# Nanobody variants against the C-terminal domain of glutathione S-transferase A

Target, the C-terminal domain of guinea pig (Cavia porcellus) glutathione S-transferase A: DTKERLLIDMYTEGMTDLYELFFKVILAPPEEKDAAKSLIKDRAKNRFLPAFEKVLKSHGQGYLVGNKLSKADILLTELLYMVEEFDASLLANFTLLQALKTRVSNLPNVKKFLQPGSQRKPF

Starting binder, a nanobody (VHH) of 117 residues: QLQLVESGGGLVQAGGSLRLSCTASGSLNFMGWFRQGPGKEREFVAVINLLHDKPYYVDSVKGRFTISRDNAKNTLYLQMNSLKSEDTAVYYCAARWGLFTLEKAYWGKGTRVTVSS

The predicted pose of the binder on its target:
């Protein structure tokens, strides 16, 4: 479905924005790290997480697009693990995102490479 | 467990190019390159997030270095162009699950790059 593909692409690009902020913390000089971390907290709490929670709330379904697993769900789940690693408290008020993270992480064909510490096949 | 073997280092004139290779027995969420220059701490150079297929670079190498992979050969590459003396370092291939060290990083033994003026 063309609409579904467009939504998947749009959501995936939105996830890139937060990944870039994480890398800015890693790359920042020591004197700038606190400001960079504060920016991540603000953007995750006030923009990124609410936007994706709203998507799930708007249709009441367990996946971002089309009521079925797509690459957007897998990528979001990976990013939610990174948010949790950064500051677990950020997810506290986003119960639909927490449910999605758990649901996707426990799918038989996905579980082995998304959970913390999972090794994957070479490239 | 996870084994990473670098190659391709050597002596090169400033302005020159080298391509580093890292053959891997497995992967994690982030695969990339770090380096340690003389008297310095190990620093980030480039990483790729394997699921998003998006590379990230330290500012000092943007436009000059390119990270890539060849899945058929289980190999990660770092193409280094327009090399400068400050690029002299031991370069390490690395694999990590997270960015903020919930898990240990896996490291190769490193490959030495020397850039002469």
């Amino acid at each position: 479905d063309t609409k579904e593909r467009l939504l998947i692409d749009m959501y995936t690009e939105g996830m890139t924005d937060l990944y870039e902020l994480f890398f800015k913390v890693i790359l920042a000089p020591p004197e700038e790290k606190d400001a960079a971390k504060s920016l991540i907290k603000d953007r995750a709490k006030n923009r990124f997480l609410p936007a994706f929670e709203k998507v799930l709330k708007s249709h009441g379904q367990g996946y971002l697009v089309g009521n079925k697993l797509s690459k957007a769900d897998i990528l979001l789940t990976e990013l939610l693990y990174m948010v949790e690693e950064f500051d677990a408290s950020l997810l506290a008020n986003f119960t639909l995102l927490q449910a999605l993270k758990t649901r996707v992480s426990n799918l038989p064909n996905v579980k082995k490479f998304l959970q913390p510490g999972s090794q994957r096949k070479p490239f | 467990q996870l084994q990473l073997v670098e190659s391709g280092g050597g002596l090169v004139q400033a302005g020159g190019s080298l391509r580093l290779s890292c053959t891997a027995s497995g992967s994690l969420n982030f695969m990339g390159w770090f380096r340690q220059g003389p008297g310095k701490e190990r620093e980030f150079v480039a990483v790729i997030n394997l699921l998003h297929d998006k590379p990230y670079y330290v500012d000092s190498v943007k436009g000059r270095f390119t990270i890539s992979r060849d899945n058929a050969k289980n190999t990660l590459y770092l193409q280094m162009n327009s090399l400068k003396s400050e690029d002299t370092a031991v370069y390490y291939c690395a694999a990590r699950w997270g960015l903020f060290t919930l898990e240990k990083a896996y490291w190769g033994k490193g490959t030495r790059v020397t850039v002469s003026s």

The site combined a helical face of the target, including Tyr19, Phe22, Phe23, Glu78, Met82 and Glu85, with its C-terminal tail, Gln115 to Phe123. Residues were numbered sequentially along each chain, not by an antibody scheme.

All structures and binding outcomes described here were computed, and none came from an experiment. Each round mutated the best design so far, called the template, and was compared with it.

## The target's tail and adjoining helices

Round 1 made L51R in the binder's second complementarity-determining loop (CDR2), where Leu51 lay against target Leu75, Glu78, Phe113 and Arg120. The mutation was predicted to be severely damaging, and the variant had no reliable bound structure. In this template, a long cation may have fitted poorly into a partly hydrophobic patch that already held an arginine.

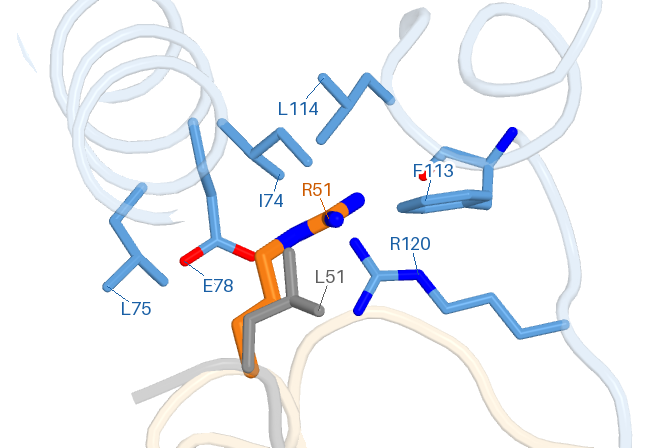
L51R overlaid on the template's pose near target Leu75, Glu78, Phe113 and Arg120, with the old side chain gray, the new one orange and target residues blue. Here and below, any dashes link polar atoms that lie close in one sampled model; the text follows the consensus of the predictions, so the two can differ.

Round 2 combined S27K/Y106W. Binder Ser27 hydrogen-bonded to the backbones of target Arg120 and Lys121, while binder Tyr106 only grazed target Gln119. The pair was predicted to be highly damaging and left the binding mode uncertain. A lysine beside the basic tail could have been repelled, although neither mutation was tested alone.

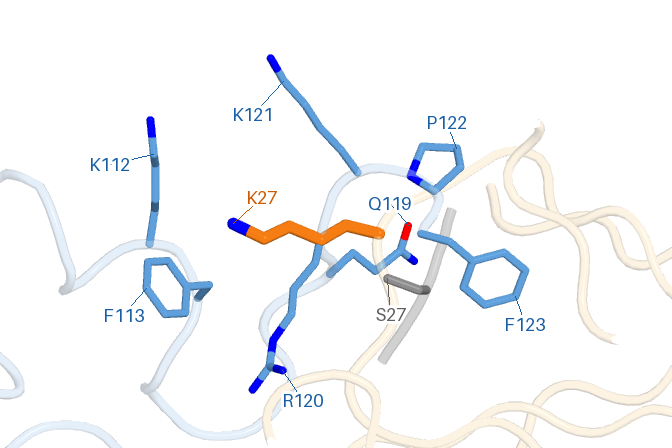
S27K overlaid on the template's pose beside target Arg120, Lys121, Pro122 and Phe123.

In round 3, W97P replaced a CDR3 tryptophan that contacted target Tyr81, Met82 and Gln115 to Gly117, with a hydrogen bond to the Gln115 backbone. A severely damaging effect was predicted, and no dependable complex emerged. This template probably relied on the broad indole ring to span helix and tail.

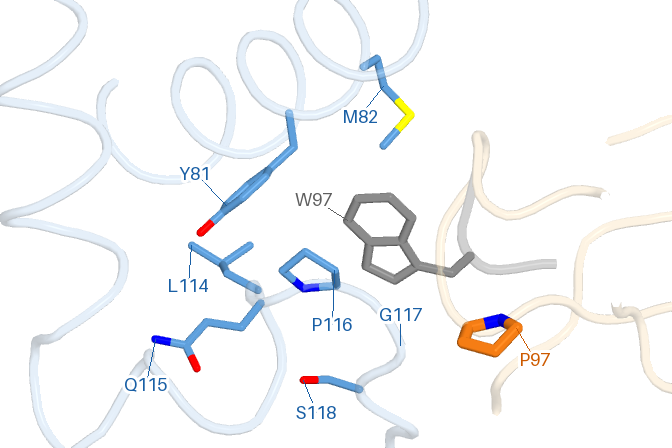
W97P placed on the template's pose among target Tyr81, Met82, Gln115 and Pro116.

Round 4 introduced M31V at a binder methionine that touched target Phe123. It too was predicted to be highly damaging, with no trustworthy placement of the nanobody. The shorter, branched valine may have failed to reach the ring or altered the binder's own packing beneath it.

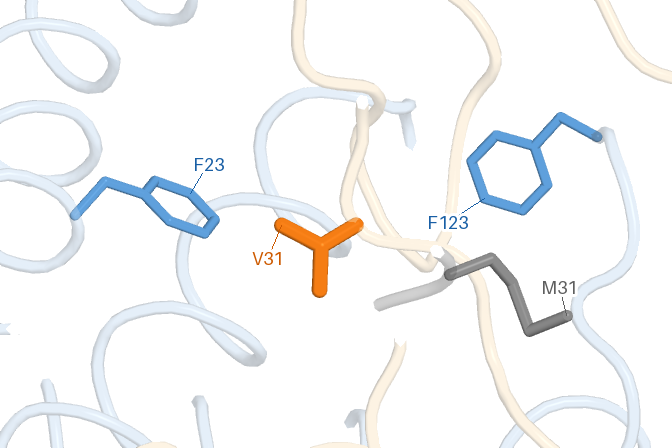
M31V with target Phe23 and Phe123.

Round 5 tested L51M/G98H, changing the binder leucine beside target Leu75 and Phe113 and a glycine that brushed target Met82 and Glu85. Together they were predicted to be severely damaging. Without a credible bound model, altered packing at position 51 could not be distinguished from crowding at position 98.

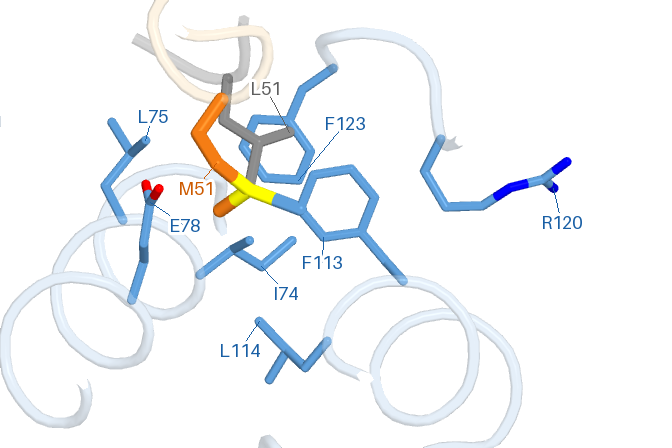
L51M among target Leu75, Glu78, Phe113 and Arg120.

G26L/H52W followed in round 6. Binder Gly26 lightly touched target Arg120 to Pro122, and binder His52 rested against target Met15, Tyr19 and Leu75. The combination was predicted to be damaging, and its pose was unresolved. Both mutations added bulk, which either position might have accommodated poorly.

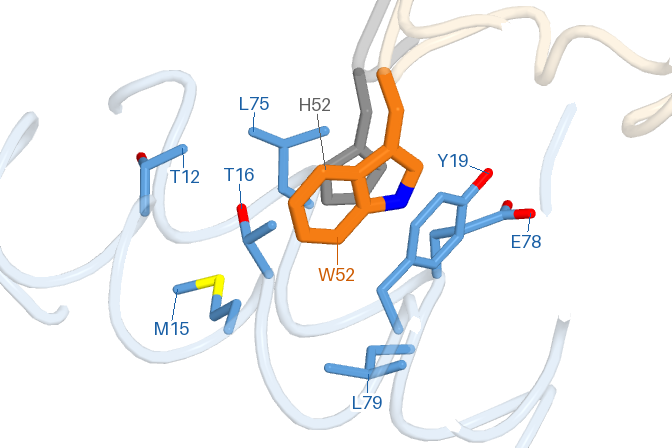
H52W beside target Met15, Tyr19, Leu75 and Glu78.

## The CDR2 and CDR3 contacts

Round 7 made W97R in the starting design, which was still the template, exchanging the ring that spanned target Met82 and Pro116. Arginine was predicted to be highly damaging and gave no reliable complex. Although long, it presumably could not reproduce the nonpolar surface of tryptophan.

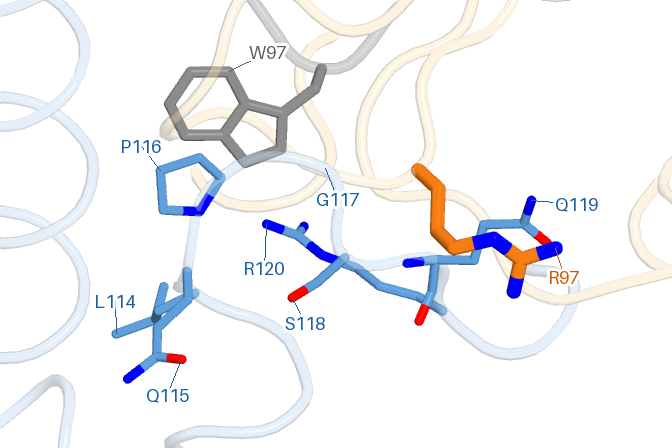
W97R overlaid on the template's pose along target Leu114 to Arg120.

Round 8 paired S27W/L51N, affecting the binder serine bonded to the tail's backbone and the leucine beside target Leu75 and Phe113. The prediction was severely damaging, with no settled binding mode. Bulk against the tail and lost hydrophobic contact in CDR2 were both plausible causes.

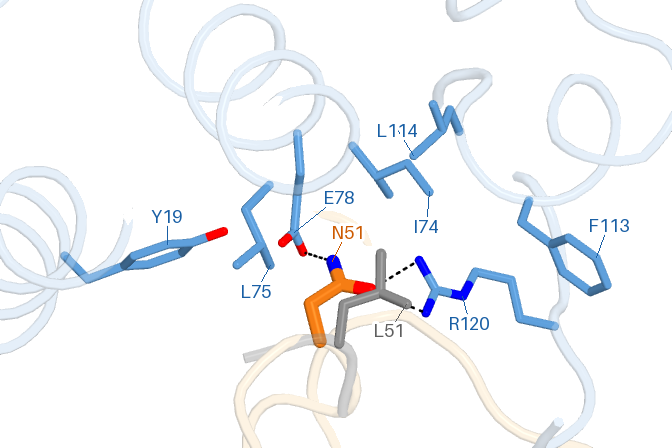
L51N among target Leu75, Glu78, Phe113 and Arg120.

In round 9, W97N put a small amide in place of the binder's contact with target Tyr81, Met82 and the start of the tail. This was predicted to be highly damaging, and new contacts could not be assigned. Three dissimilar replacements had fared alike, suggesting that the starting interface depended on the tryptophan.

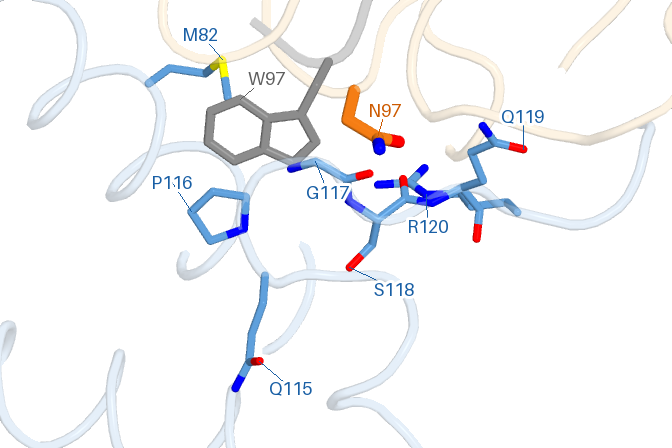
W97N placed on the template's pose near target Met82, Gln115, Pro116 and Gly117.

Round 10 tested G98H alone, at the binder glycine that skimmed target Met82 and Glu85. It was predicted to be severely damaging, again without a dependable structure. The loop may have needed glycine's small size or backbone freedom, and this mutation could have sufficed to explain round 5.

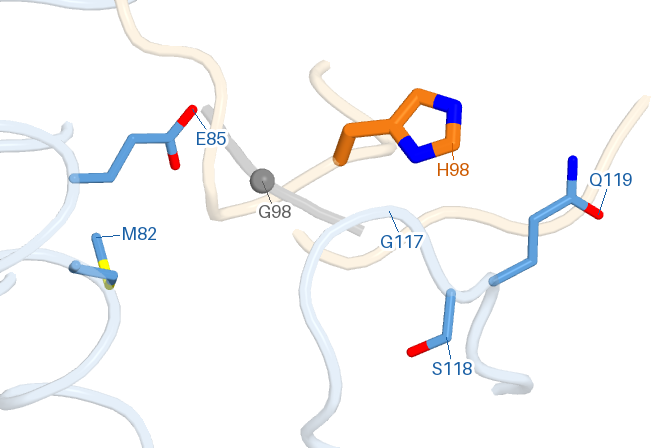
G98H near target Met82, Glu85 and Gly117.

Round 11 applied L51K/W97M to the binder residues that met target Leu75 and Phe113 on one side and target Tyr81 and Pro116 on the other. A highly damaging effect was predicted, and the nanobody could not be placed with confidence. Two hydrophobic contacts had probably been weakened without compensation.

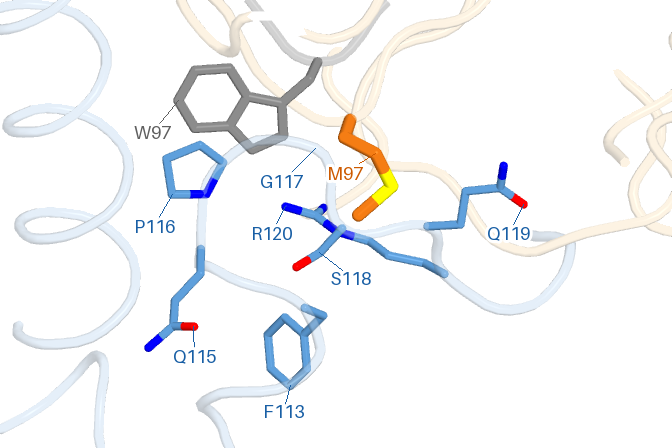
W97M overlaid on the template's pose near target Gln115, Pro116 and Gly117.

Round 12 applied N49D/L51R/W97P/T101N. Binder Asn49 hydrogen-bonded to target Glu78, and the backbone of binder Thr101 to target Glu85. Binder Leu51 and Trp97 held the contacts around target Phe113 and Pro116. The set was predicted to be advantageous and became the template.

Binder Arg51 formed a salt bridge with target Glu78, despite the like charge of target Arg120 nearby. Binder Asp49 only grazed target Tyr19 and Phe23, binder Pro97 touched target Gly117, and binder Asn101 kept the backbone bond. Binder His52 and Tyr56 gained hydrogen bonds to target Glu78 and Glu20, respectively, while binder Phe30 lost target Tyr19 and binder His52 lost target Leu75. Since L51R and W97P had each been severely damaging alone in the predictions, their effects evidently depended on context. A more polar arrangement around target Glu78 may have replaced the lost packing, but no single mutation could be credited.

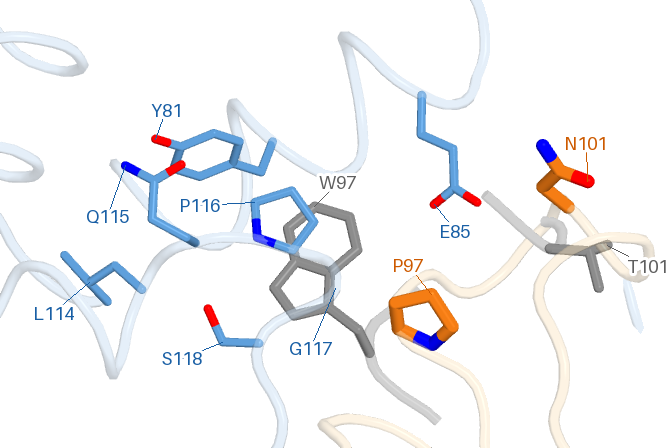
W97P and T101N with target Tyr81, Glu85, Pro116 and Gly117.

Round 13 introduced H52Q/L99R. Binder His52 touched target Tyr19 and bonded to Glu78. Binder Leu99 sat among target Phe22, Phe23, Ile26 and Met82, with its backbone bonded to Glu85. The pair was predicted to be severely damaging and yielded no credible pose. Placing a charge in that hydrophobic cluster was a likely cause, though loss of the histidine may have contributed.

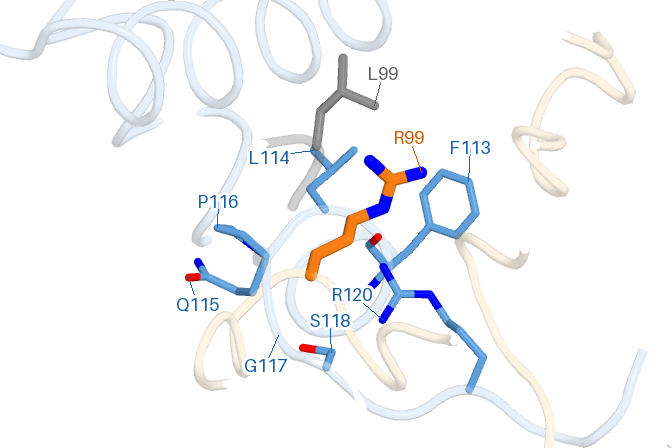
L99R overlaid on the template's pose, with target Phe113 to Ser118 and Arg120.

## The glutamates of the helical face

In round 14, Y56F removed the hydroxyl from a binder tyrosine that hydrogen-bonded to target Glu20 and lay against Glu20, Phe23 and Leu27. The mutation was predicted to be advantageous and was carried forward. Binder Phe56 settled against target Tyr19 and Phe23, suggesting that aromatic packing could serve here without the hydrogen bond.

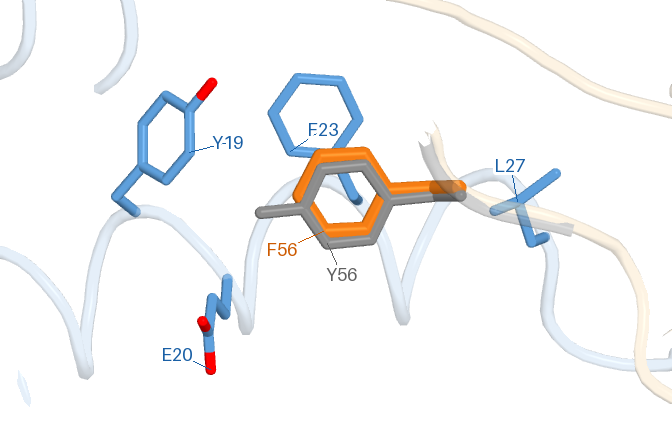
Y56F beside target Tyr19, Glu20, Phe23 and Leu27.

Round 15 made F56Y/R96M, changing the binder ring on target Tyr19 and Phe23 and an arginine with no persistent target contact. Predicted to be advantageous, this variant became the template. Binder Tyr56 regained its bond to target Glu20, and binder Tyr106 gained one to target Gln119. The design differed from that of round 12 only by R96M, which pointed to methionine as the source of the gain. Binder Met96 made no lasting target contact either, so its effect was presumably indirect, perhaps through the shape of CDR3.

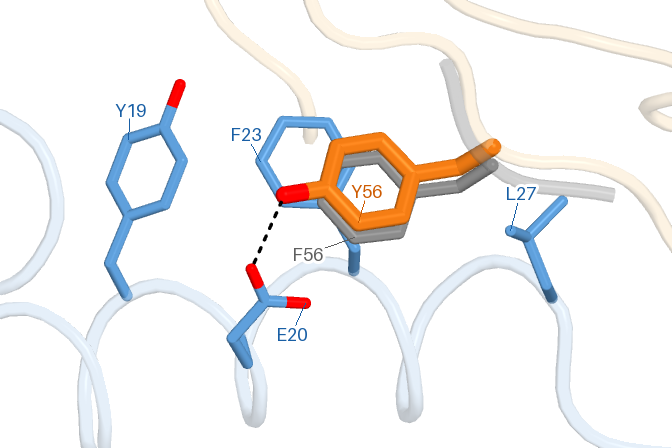
F56Y beside target Tyr19, Glu20, Phe23 and Leu27.

Round 16 tested R51N/N101H, at the binder's salt bridge to target Glu78 and its backbone bond to target Glu85. The pair was predicted to be tolerated, with essentially no change, and the template was retained. Binder Asn51 hydrogen-bonded to target Arg120, while binder His101 kept the existing bond and added one to the backbone of target Glu85. These bonds may have offset the lost salt bridge.

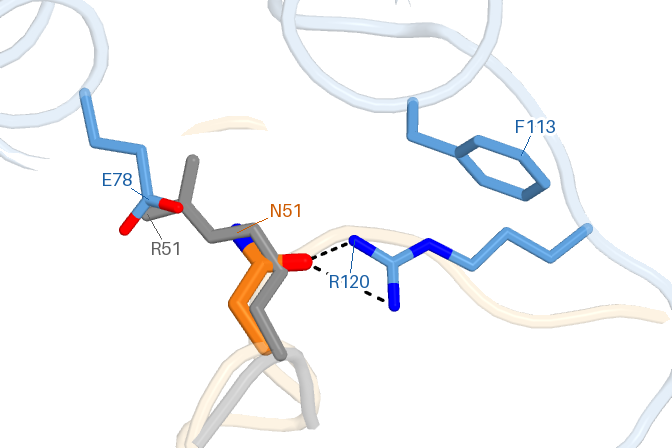
R51N with target Glu78, Phe113 and Arg120.

## The loops around the target's C terminus

Round 17 combined S27Y/H52W. Binder Ser27 bonded to the backbones of target Arg120 and Lys121, and binder His52 engaged target Tyr19 and Glu78. The mutations were predicted to be damaging. Binder Tyr27 kept the bond to target Arg120 and leaned on Pro122 and Phe123, while binder Trp52 touched target Tyr19 and Leu75 and still bonded to Glu78. Binder Ala24 and Met31 lost contact with target Phe123, and a hydrogen bond to its backbone passed from binder Asn71 to Asn74. The tyrosine may have shifted the end of the tail, although its effect was not isolated.

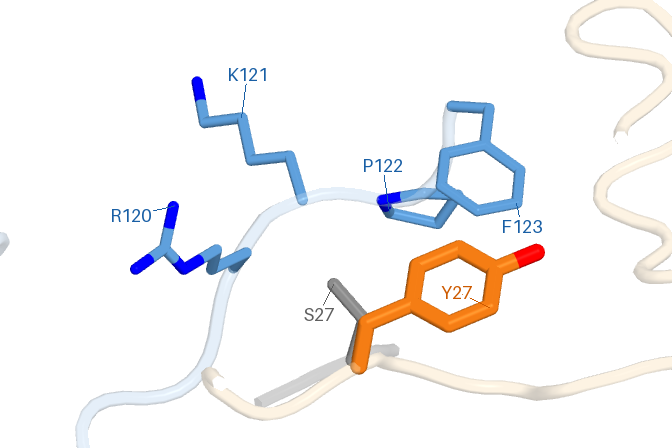
S27Y beside target Arg120, Lys121, Pro122 and Phe123.

Round 18 made L50V/H52W/P97N/G98T. Binder Leu50 touched target Phe123, and binder His52 met target Tyr19 and Glu78. Binder Pro97 skimmed target Pro116 and Gly117, as binder Gly98 did target Glu85. This set was predicted to be severely damaging.

Binder Val50 still reached target Phe123, and binder Trp52 lay against target Tyr19 and Leu75 without bonding to Glu78. Binder Asn97 only brushed the tail, and binder Thr98 pressed on target Glu85. Binder Ala24, Ser27 and Leu28 each lost a contact with the tail. Replacing His52 or Gly98 had accompanied earlier losses, making these the likelier causes, though the mutations could not be separated.

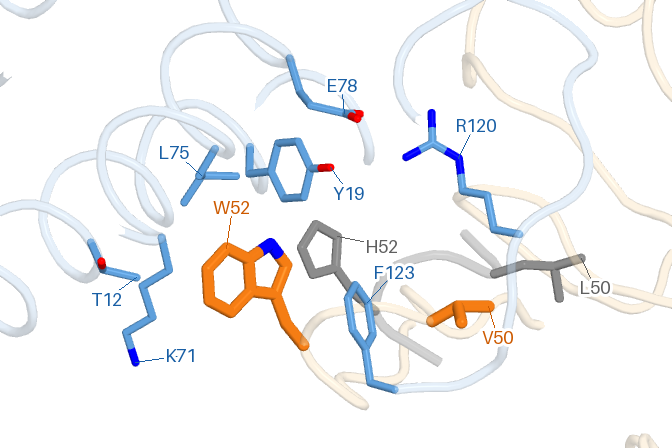
H52W and L50V with target Tyr19, Leu75, Glu78, Arg120 and Phe123.

Round 19 introduced G26H/L50V, at the binder glycine that grazed target Arg120 to Pro122 and the leucine on target Phe123. The pair was predicted to be advantageous and was kept. Binder His26 lay against target Gln119 and Lys121, and binder Val50 against target Arg120. Binder Ser27 and Asn29 gained hydrogen bonds to the backbones of target Arg120 and Pro116, respectively. Bonds from binder Ser27 to target Lys121 and binder Asn71 to target Phe123 were lost, as was the contact of binder Leu28 with target Gln119. The tail may have found a better overall fit, through either mutation or both.

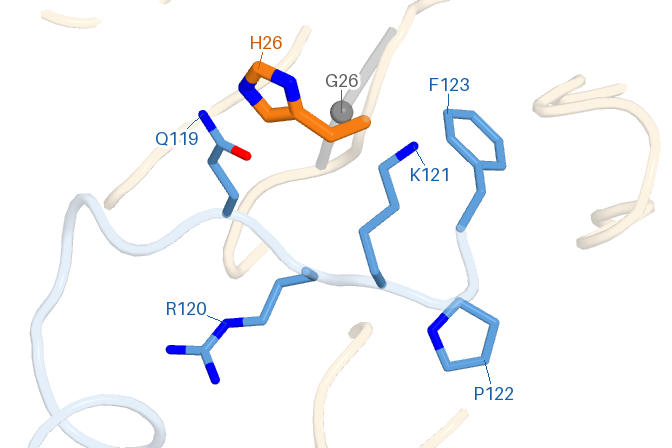
G26H beside target Gln119 to Phe123.

## The interface as a whole

The round 19 design was the best overall and was predicted to bind far better than the start. It carried G26H/N49D/L50V/L51R/R96M/W97P/T101N. In its confidently modelled interface, binder Asp49 also hydrogen-bonded to target Tyr19, and binder Lys54 formed a salt bridge with target Glu20.

Final binder: QLQLVESGGGLVQAGGSLRLSCTASHSLNFMGWFRQGPGKEREFVAVIDVRHDKPYYVDSVKGRFTISRDNAKNTLYLQMNSLKSEDTAVYYCAAMPGLFNLEKAYWGKGTRVTVSS

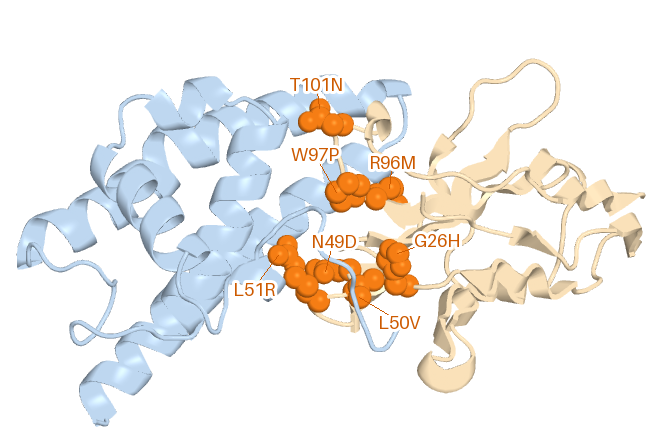
The final complex, with the target pale blue, the binder pale orange and side chains that differ from the start shown as orange spheres.

The predictions favored a binder that held both the helical face and the tail. On the helices, hydrophobic side chains at binder positions 30, 99 and 100, with an aromatic ring at 56, covered target Phe22, Phe23, Ile26, Met82 and Phe86. The binder backbone from 99 to 101 bonded to target Glu85, while binder His52 and Arg51 supplied polar partners for target Glu78. Asparagine at 51 was tolerated alongside His101. At the tail, binder Ala24, Met31, Arg69 and Leu76 helped enclose target Phe123, and the small polar Ser27 and Asn29 of the binder bonded to the preceding stretch. Methionine was preferred to arginine at binder position 96.

The predictions disfavored shortening binder Met31 to valine or replacing Gly98. Variants with a large residue at 27, a replacement for His52 or a charge at 99 also ranked lower, though always with other mutations present. Binder Leu51 and Trp97 were best left intact unless exchanged together with positions 49 and 101, so the predictions favored keeping Asp49, Arg51, Pro97 and Asn101 as a set, and His26 and Val50 as a pair.